Antibody edits against a DUF1971 domain-containing protein

The antibody Fv studied here covers a mixed surface on a DUF1971 domain-containing protein from Alphaproteobacteria. The site runs from the N-terminal loop of the sequence shown through a short helix and the following loop, and takes in strand residues near the C-terminus. It offers both hydrophobic and charged side chains.

Target sequence: MFDAATLPAALRADHSLKAGTWGLIQVLEGEVRLTYSDPHMTTVLKPGTPGRIGPQQVHFVEPLGPMKMRVEFYDRPPDG

Starting antibody: VH: EVQLVQSGAEVKKPGSSVKVSCKASGGSLRNAADSWVRQAPGQGLEWMGVIMAIFDITDYAQKFQGRVTITADESTSTAYMELSSLRSEDTAVYYCARIDLDTEDGAFKYWGQGTLVTVSS VL: NFMLTQPHSVSESPGKTVTISCTRSSGSITTKYVQWYQQRPGSAPTTVIYRNSNRASGVPDRFSGSIDSSSNSASLTISGLKTEDEADYYCQSNDGTSDYAVFGGGTKLTVL

The predicted pose of the binder on its target:
């Protein structure tokens, strides 16, 4: 669970998840910009609009103001 | 609840290396930022570096850059800190300390018991 | 980066109130949260206060944390001092541009 003050700086720059790991970014309050590097794509996340991260997919996040978010991790694609 | 159990005390000669382990029970490396913090006798706490294994991120205090390596083994829920080129001033108690990434508190909530490393000739 | 400066020692009588300061050398104290840890001799630190003013589980309500932006400092206040409060206390915060944790130099509290 992160807010704008606790979100690690490393997550605001290009990073990825380990092989075999999927992430689901859930915004609980406010808005967060998610940027993927290849292909380059930017989207705004908010409550009800989660962000999906595949294994080794390079990305970063930026708070767009006060916010709360968490990242859920899965061993398979989290699509149900 | 998470418990962090560290490897036992070590006596080392100058110029050698030490590798201290920190095994977690009741918690996963996936949801953790594990730091190493040392304390020389009679001195304060000194942060050395962090691993966030799920993000494949390590970062080190500039003072230790080039001498410290922090790793993790997810299969055993164990983090490691290796400090090379030891000097007498590296004599200290070495702690692992965990921030739980699943909560918003952002504090070092869990601490290992400490590992005394003595560097003497 | 920055330093967190604490007094080396403070002392006070049982039942009284003590305040331990933690002053940030550069950048605003409000940029990142401040934590406080208690350490008894021979033991690992334990969390007392997190996110500036929240008490950790099991910490008595006589412990409180606060921020003073005008002096660029955090404070740990312990009221109704008990002899069991005698310990070393450390403040901690993070660099706003890195994941570095920064500890204050520590304060030895003596209860006389």
């Amino acid at each position: 669970m992160f807010d704008a003050a606790t979100l690690p700086a490393a997550l605001r720059a290009d990073h990825s998840l380990k092989a075999g790991t999927w992430g689901l970014i859930q915004v609980l309050e406010g808005e967060v910009r998610l940027t993927y590097s290849d292909p380059h794509m930017t989207t705004v996340l908010k409550p009800g609009t989660p962000g999906r991260i595949g294994p080794q997919q390079v990305h970063f996040v930026e708070p767009l103001g006060p916010m709360k978010m968490r990242v859920e991790f899965y061993d398979r694609p989290p699509d149900g | 609840e998470v418990q962090l159990v560290q490897s036992g005390a070590e006596v080392k000669k100058p110029g050698s290396s030490v590798k201290v382990s920190c095994k977690a029970s009741g918690g996963s490396l996936r949801n953790a930022a594990d730091s190493w913090v040392r304390q020389a006798p009679g001195q304060g706490l000194e942060w050395m570096g962090v691993i966030m294994a799920i993000f494949d991120i390590t970062d080190y205090a500039q003072k230790f850059q080039g001498r410290v390596t922090i790793t993790a083994d997810e299969s055993t829920s164990t983090a490691y800190m290796e400090l090379s080129s030891l000097r007498s001033e590296d004599t200290a108690v070495y702690y692992c300390a965990r921030i739980d990434l699943d909560t918003e508190d952002g504090a070092f909530k869990y601490w290992g018991q400490g590992t005394l490393v003595t560097v003497s000739s | 980066n920055f330093m967190l400066t604490q007094p080396h020692s403070v002392s006070e009588s049982p039942g009284k109130t003590v305040t331990i300061s933690c002053t940030r050398s550069s950048g605003s104290i409000t940029t990142k949260y401040v934590q406080w840890y208690q350490q008894r001799p021979g033991s690992a630190p334990t969390t007392v206060i997190y996110r500036n003013s929240n008490r950790a589980s099991g910490v008595p309500d006589r412990f409180s944390g606060s921020i003073d932006s005008s002096s660029n400092s955090a404070s740990l206040t312990i009221s109704g001092l008990k002899t069991e409060d005698e310990a070393d206390y450390y403040c901690q915060s993070n660099d706003g541009t890195s994941d570095y944790a920064v500890f204050g130099g520590g304060t030895k509290l003596t209860v006389l």

Every statement about binding rests on a prediction for a modelled interface, so structures and outcomes alike are computed, not measured. Antibody residues are marked heavy or light, and all others belong to the target. Numbering is sequential along each chain. Each design is made from and compared with the reference, the best design so far, initially the starting antibody.

Design 1. Heavy Glu104 in CDR-H3 touches Met1 and forms a salt bridge with Lys68. Light Asp99 in CDR-L3 touches Pro8 and hydrogen-bonds to the backbone of Ala9 and Ala10. What follows from heavy E104D + light D99P?

Prediction: Computed binding goes down, and the complex cannot be modelled reliably. Aspartate may fall short of Lys68, and proline has no hydrogen-bonding side chain, so either edit could be responsible.

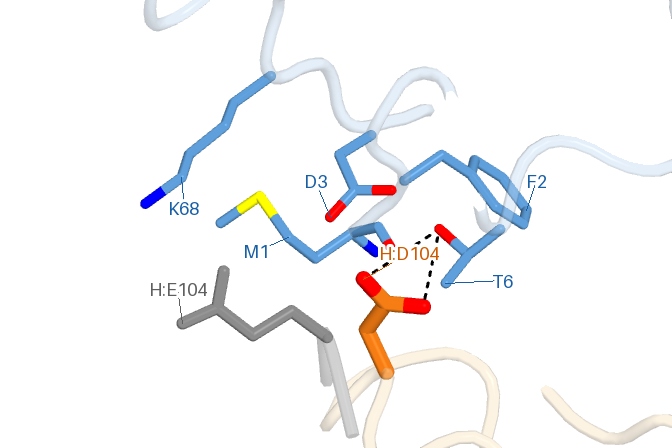
Heavy E104D near Met1, Phe2, Asp3, Thr6 and Lys68, with the old side chain gray, the new one orange and target residues blue. The close-ups each come from a single predicted structure, whose polar contacts are dashed; only those that persist from model to model count as bonds in the text.

Design 2. Heavy Ile57 in CDR-H2 rests on Ala10, and light Lys32 in CDR-L1 hydrogen-bonds to the Ala5 backbone. How does heavy I57M + light K32W fare?

Prediction: A predicted loss. The antibody's placement is too uncertain to show new contacts, though exchanging a flexible hydrogen-bond donor for a bulky ring may contribute.

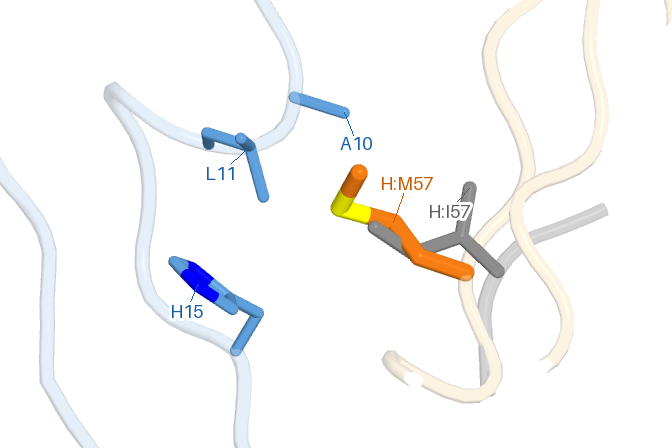
Heavy I57M beside target Ala10, Leu11 and His15.

Design 3. Heavy Phe55 in CDR-H2 lies against Leu11, Leu17 and Phe73. What does adding a hydroxyl through heavy F55Y do?

Prediction: Computed binding goes up, and this becomes the reference. Tyrosine keeps those hydrophobic partners and also reaches His15. The ring probably preserves the fit while its polar tip suits the histidine.

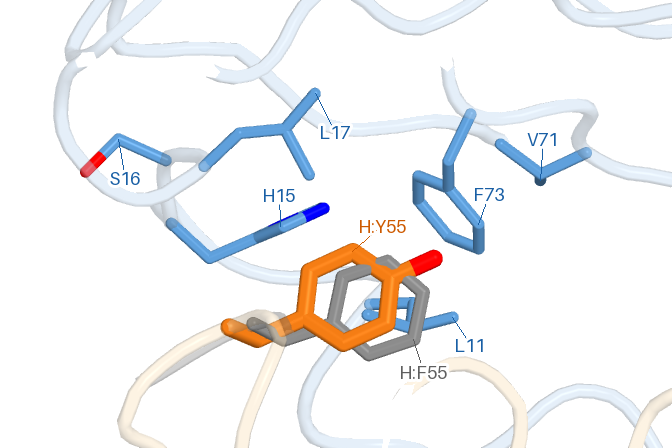
Heavy F55Y among target Leu11, His15, Leu17 and Phe73.

Design 4. Heavy Ile57 now touches Ala10 and His15, while heavy Asp102 in CDR-H3 only grazes Met1. What comes of heavy I57Y + D102K?

Prediction: A predicted gain, so both edits carry forward. Heavy Tyr57 touches only Ala10, and heavy Lys102 still just grazes Met1. Elsewhere, the hydrogen bond from the heavy Ala53 backbone to Lys18 disappears, as does the salt bridge from light Arg51 to Asp3. These contacts do not explain the gain.

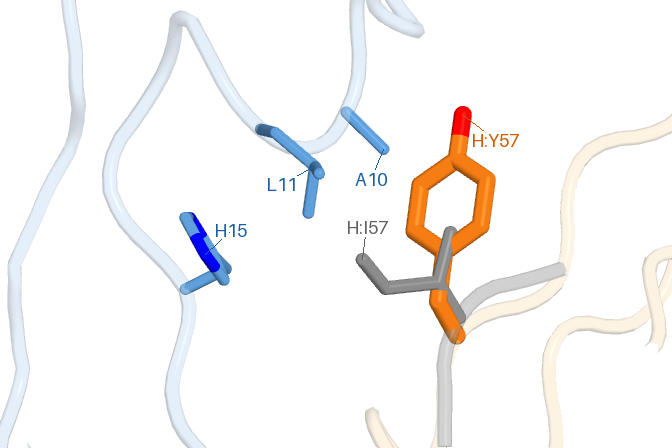
Heavy I57Y beside target Ala10, Leu11 and His15.

Design 5. Heavy Met52 in CDR-H2 leans on Pro8, and heavy Tyr55 on Leu11, His15, Leu17 and Phe73. Where does heavy M52L + Y55F lead?

Prediction: Computed binding falls sharply. Both positions keep their partners, while a hydrogen bond with Lys18 is lost at the heavy Ile54 backbone and regained at heavy Ala53. Removing the hydroxyl undoes design 3 and probably costs something, and branched leucine may also fit Pro8 less well.

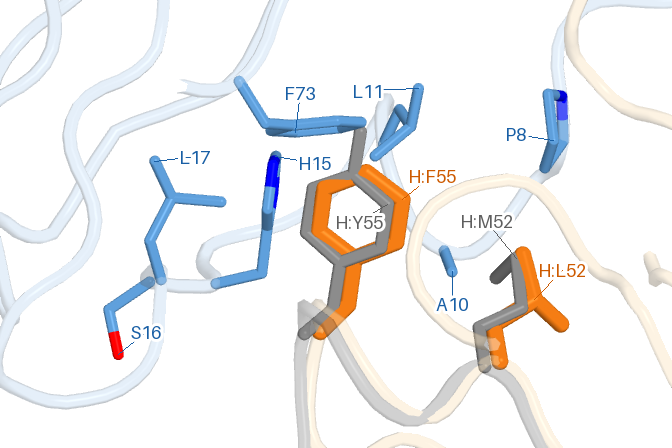
Heavy M52L + Y55F with target Pro8, Leu11, His15, Leu17 and Phe73.

Design 6. Heavy Ile54 in CDR-H2 contacts Thr21 and Phe73 and shares a backbone hydrogen bond with Lys18. Heavy Lys102 skims Met1. What is expected of heavy I54F + K102S?

Prediction: A large predicted loss. Heavy Phe54 adds packing against Lys18, and heavy Ser102 remains marginal. Some contacts form elsewhere, but heavy Arg30 loses its salt bridge with Asp75 and heavy Tyr55 leaves His15. The larger ring may displace its neighbours, although its effect is not isolated.

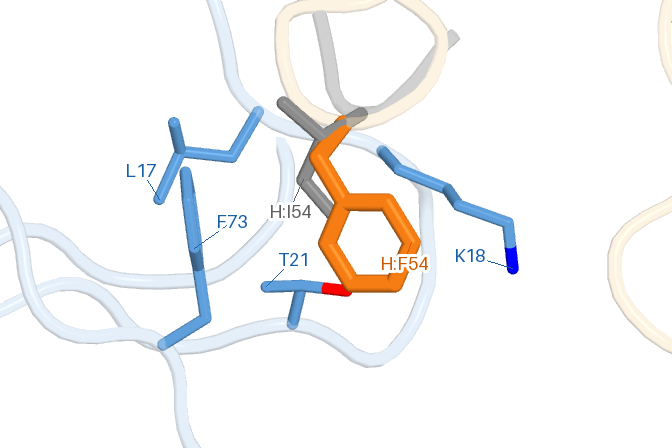
Heavy I54F with target Leu17, Lys18, Thr21 and Phe73.

Design 7. Heavy Tyr55 covers His15 and the hydrophobic patch of Leu11, Leu17 and Phe73. Light Tyr33 in CDR-L1 lies along Asp3, Ala5 and Thr6, hydrogen-bonding to Asp3. What happens with heavy Y55D + light Y33H?

Prediction: Computed binding drops steeply, and no dependable model of the complex emerges. Burying a carboxylate among leucines is likely to be costly, and histidine may not reach Asp3 as tyrosine does.

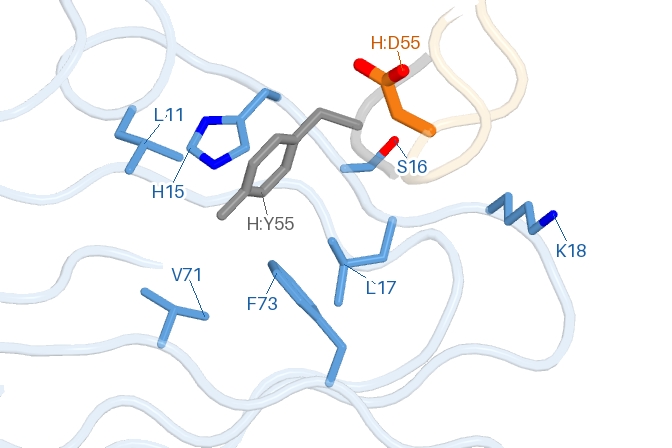
Heavy Y55D among target Leu11, His15, Leu17 and Phe73.

Design 8. Light Asp99 touches Pro8 and Ala9 and hydrogen-bonds to the backbone of Ala9 and Ala10. Does light D99N, which keeps the size but removes the charge, matter?

Prediction: Yes, the predicted loss is large. Asparagine retains only the bond to Ala9. Backbone NH groups at the start of a helix favor a negatively charged acceptor, which probably makes aspartate the better cap.

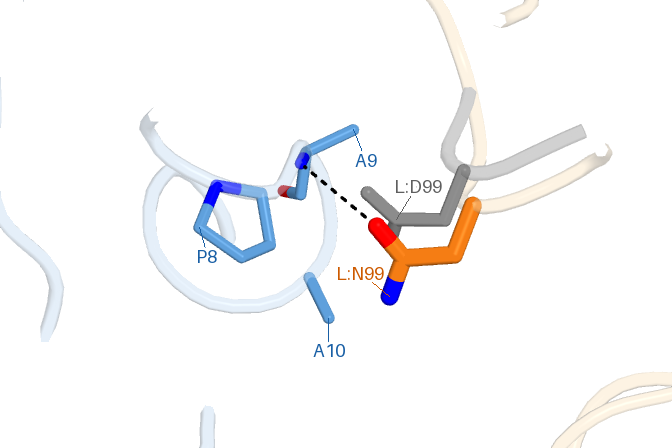
Light D99N beside target Pro8, Ala9 and Ala10.

Design 9. Heavy Tyr55 spans Leu11, His15, Leu17 and Phe73. How does a different ring, from heavy Y55H, compare?

Prediction: Computed binding goes far down. Histidine keeps the other partners but loses Leu17, suggesting that it is too small and polar to cover the patch.

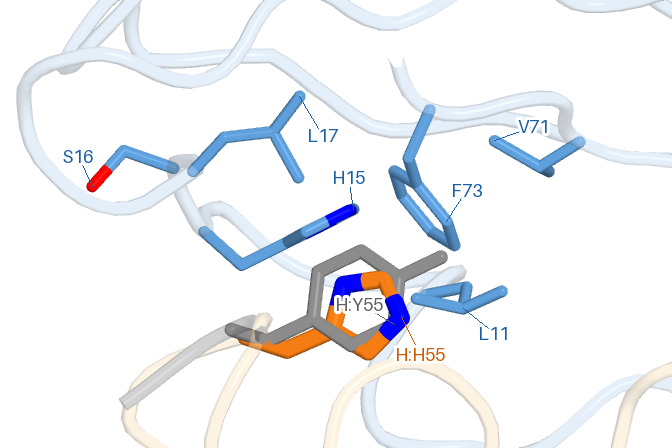
Heavy Y55H among target Leu11, His15, Leu17 and Phe73.

Design 10. Heavy Tyr57 sits against Ala10. What does heavy Y57L bring?

Prediction: It brings a large predicted loss. Leucine contacts His15 and leaves Ala10. Both isoleucine and tyrosine touch Ala10 from this position, so contact with the helix may be the more valuable one.

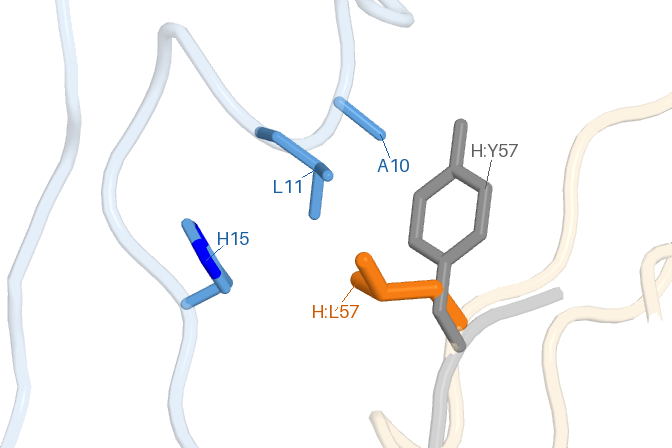
Heavy Y57L beside target Ala10, Leu11 and His15.

Design 11. Heavy Tyr55 occupies the hydrophobic patch, and light Tyr33 engages Asp3, Ala5 and Thr6. What results from heavy Y55R + light Y33T?

Prediction: Computed binding is much lower. Heavy Arg55 reaches the same partners, but light Thr33 keeps only Ala5, and light Lys32 loses its hydrogen bond. New contacts elsewhere with Met1, Ala10 and Lys68 do not compensate. Both a charge in the patch and a looser hold on the N-terminal loop are plausible causes.

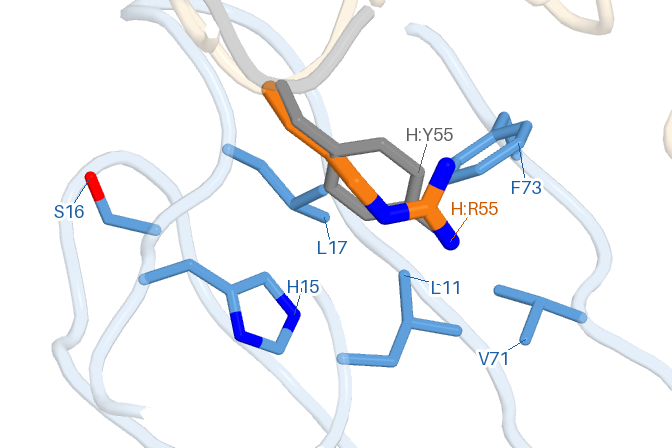
Heavy Y55R among target Leu11, His15, Leu17 and Phe73.

Design 12. Heavy Ile54 meets Thr21, Phe73 and the Lys18 backbone, while heavy Glu104 touches Met1 and pairs with Lys68. How does heavy I54L + E104L turn out?

Prediction: A large predicted loss. Heavy Leu54 adds packing with Lys18, and heavy Leu104 touches Met1, Phe2, Asp3 and Lys68. However, the Lys68 salt bridge is gone, and heavy Arg30 no longer lies against Phe73. Extra packing may be a poor substitute for the charge pair, or the altered branching at heavy position 54 may fit badly.

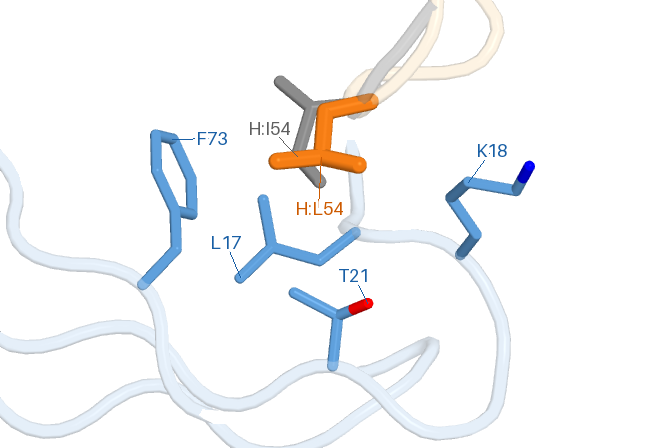
Heavy I54L with target Leu17, Lys18, Thr21 and Phe73.

Design 13. The ring of heavy Tyr55 contacts Leu11, His15, Leu17 and Phe73. What is the effect of heavy Y55N?

Prediction: Computed binding falls a long way, leaving the antibody without a trustworthy position. A small polar amide presumably cannot replace the ring's broad hydrophobic face.

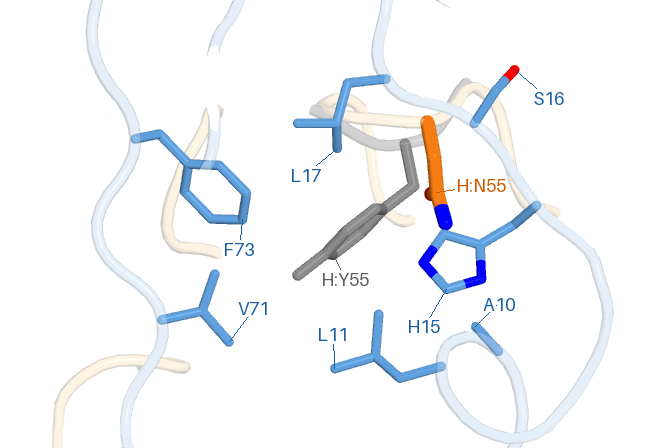
Heavy Y55N among target Leu11, His15, Leu17 and Phe73.

Design 14. Heavy Thr58 in CDR-H2 has no consistent target partner, and heavy Lys102 only brushes Met1. What does heavy T58I + K102Q do?

Prediction: The result is a predicted loss. Heavy Ile58 also lacks a partner, heavy Gln102 hydrogen-bonds to the Val71 backbone, and heavy Glu74 in the framework adds packing with Lys18. The contacts leave this loss unexplained.

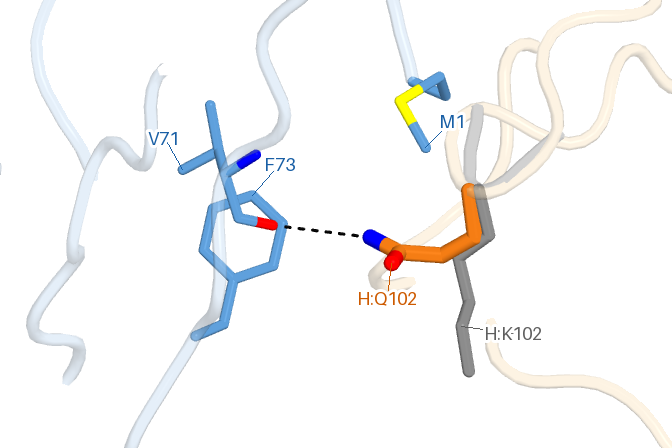
Heavy K102Q near target Met1, Val71 and Phe73.

Design 15. Heavy Tyr57 rests on Ala10, while light Gly96 in CDR-L3 makes no lasting target contact. Where does heavy Y57I + light G96D lead?

Prediction: Computed binding rises, and both edits enter the reference. Heavy Ile57 touches Ala10 and His15, and the heavy Ala53 backbone regains its bond to Lys18. Light Asp96 has no stable partner, though it could affect loop shape or overall charge. CDR-H2 may sit better, but neither edit can be credited alone.

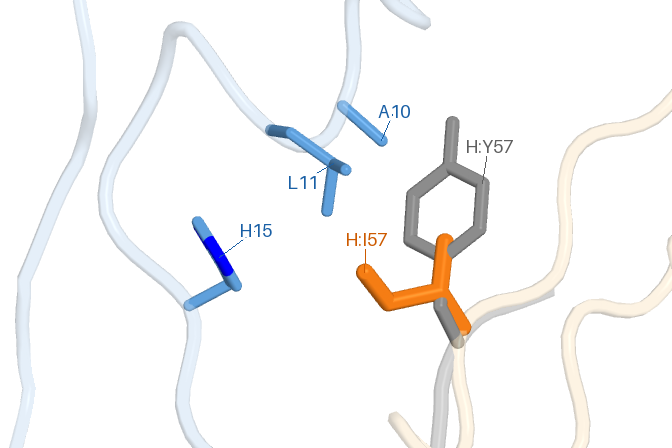
Heavy Y57I beside target Ala10, Leu11 and His15.

Design 16. Heavy Ile57 again contacts Ala10 and His15. How does heavy I57T compare?

Prediction: Computed binding is about level, and the reference keeps isoleucine. Threonine gives up His15 but holds Ala10, the opposite of leucine in design 10. This supports the inference that Ala10 is the partner that matters here.

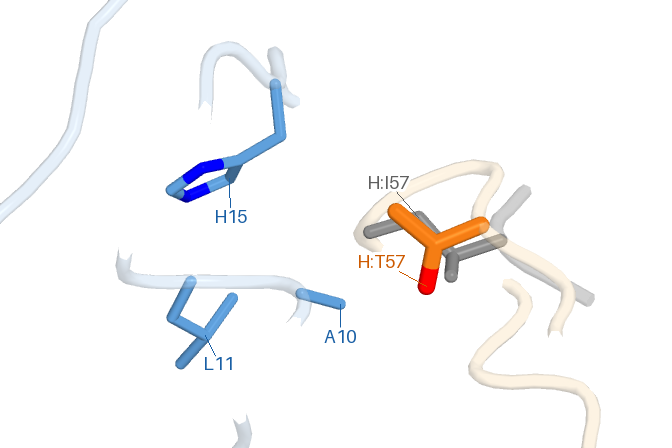
Heavy I57T beside target Ala10, Leu11 and His15.

Design 17. Heavy Ile54 lies against Thr21 and Phe73. What follows from heavy I54W?

Prediction: A large predicted loss. Tryptophan keeps both partners and adds packing and a backbone bond with Lys18. Yet heavy Arg30 loses Asp75, heavy Ala53 loses Lys18, and heavy Tyr55 trades His15 for Val71. Design 6 shows a similar rearrangement, suggesting that bulk here disturbs the surrounding interface.

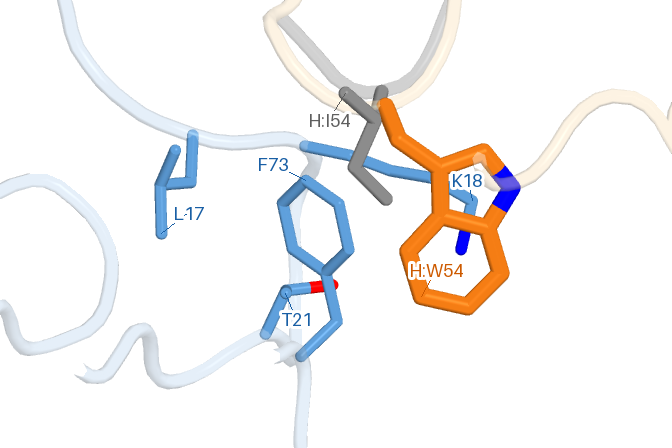
Heavy I54W with target Leu17, Lys18, Thr21 and Phe73.

The best overall is design 15, which differs from the start by heavy F55Y + heavy D102K + light G96D. Its predicted gain over the start is large, and its interface is modelled with confidence.

Final antibody: VH: EVQLVQSGAEVKKPGSSVKVSCKASGGSLRNAADSWVRQAPGQGLEWMGVIMAIYDITDYAQKFQGRVTITADESTSTAYMELSSLRSEDTAVYYCARIDLKTEDGAFKYWGQGTLVTVSS VL: NFMLTQPHSVSESPGKTVTISCTRSSGSITTKYVQWYQQRPGSAPTTVIYRNSNRASGVPDRFSGSIDSSSNSASLTISGLKTEDEADYYCQSNDDTSDYAVFGGGTKLTVL

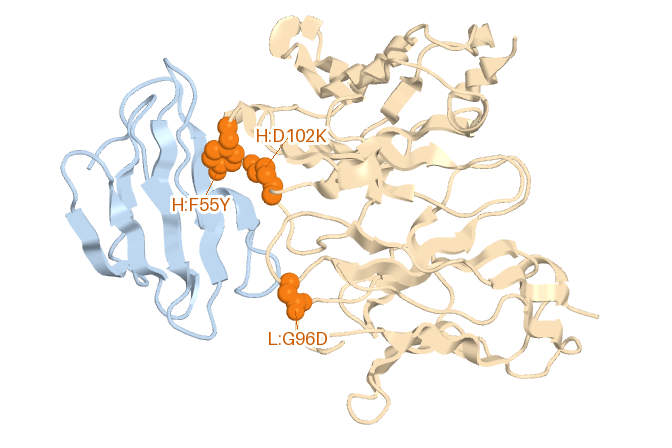
The final complex, with the target pale blue, the antibody pale orange and side chains that differ from the start as orange spheres.

The predictions favor tyrosine at heavy position 55, covering Leu11, Leu17 and Phe73 while reaching His15. Beside it, they favor isoleucine at heavy 54 and a side chain at heavy 57 that keeps contact with Ala10, such as isoleucine or threonine. Aspartate is preferred at light 99, where it meets the start of the target helix.

The favored interface also keeps heavy Met52 on Pro8, light Lys32 and light Tyr33 along the N-terminal loop, and heavy Glu104 paired with Lys68, although these are edited only in combination. Heavy Leu101 against Met1 and Phe2, and the salt bridges from heavy Arg30 to Asp75 and heavy Glu74 to Lys18, are present but untested. Heavy Lys102 and light Asp96 accompany predicted gains without a clear contact to explain them.

The predictions argue against small polar or charged residues at heavy 55, large rings at heavy 54, leucine at heavy 57 and a neutral amide at light 99. They favor preserving the existing hydrogen bonds and charge pairs over adding bulk for extra contacts.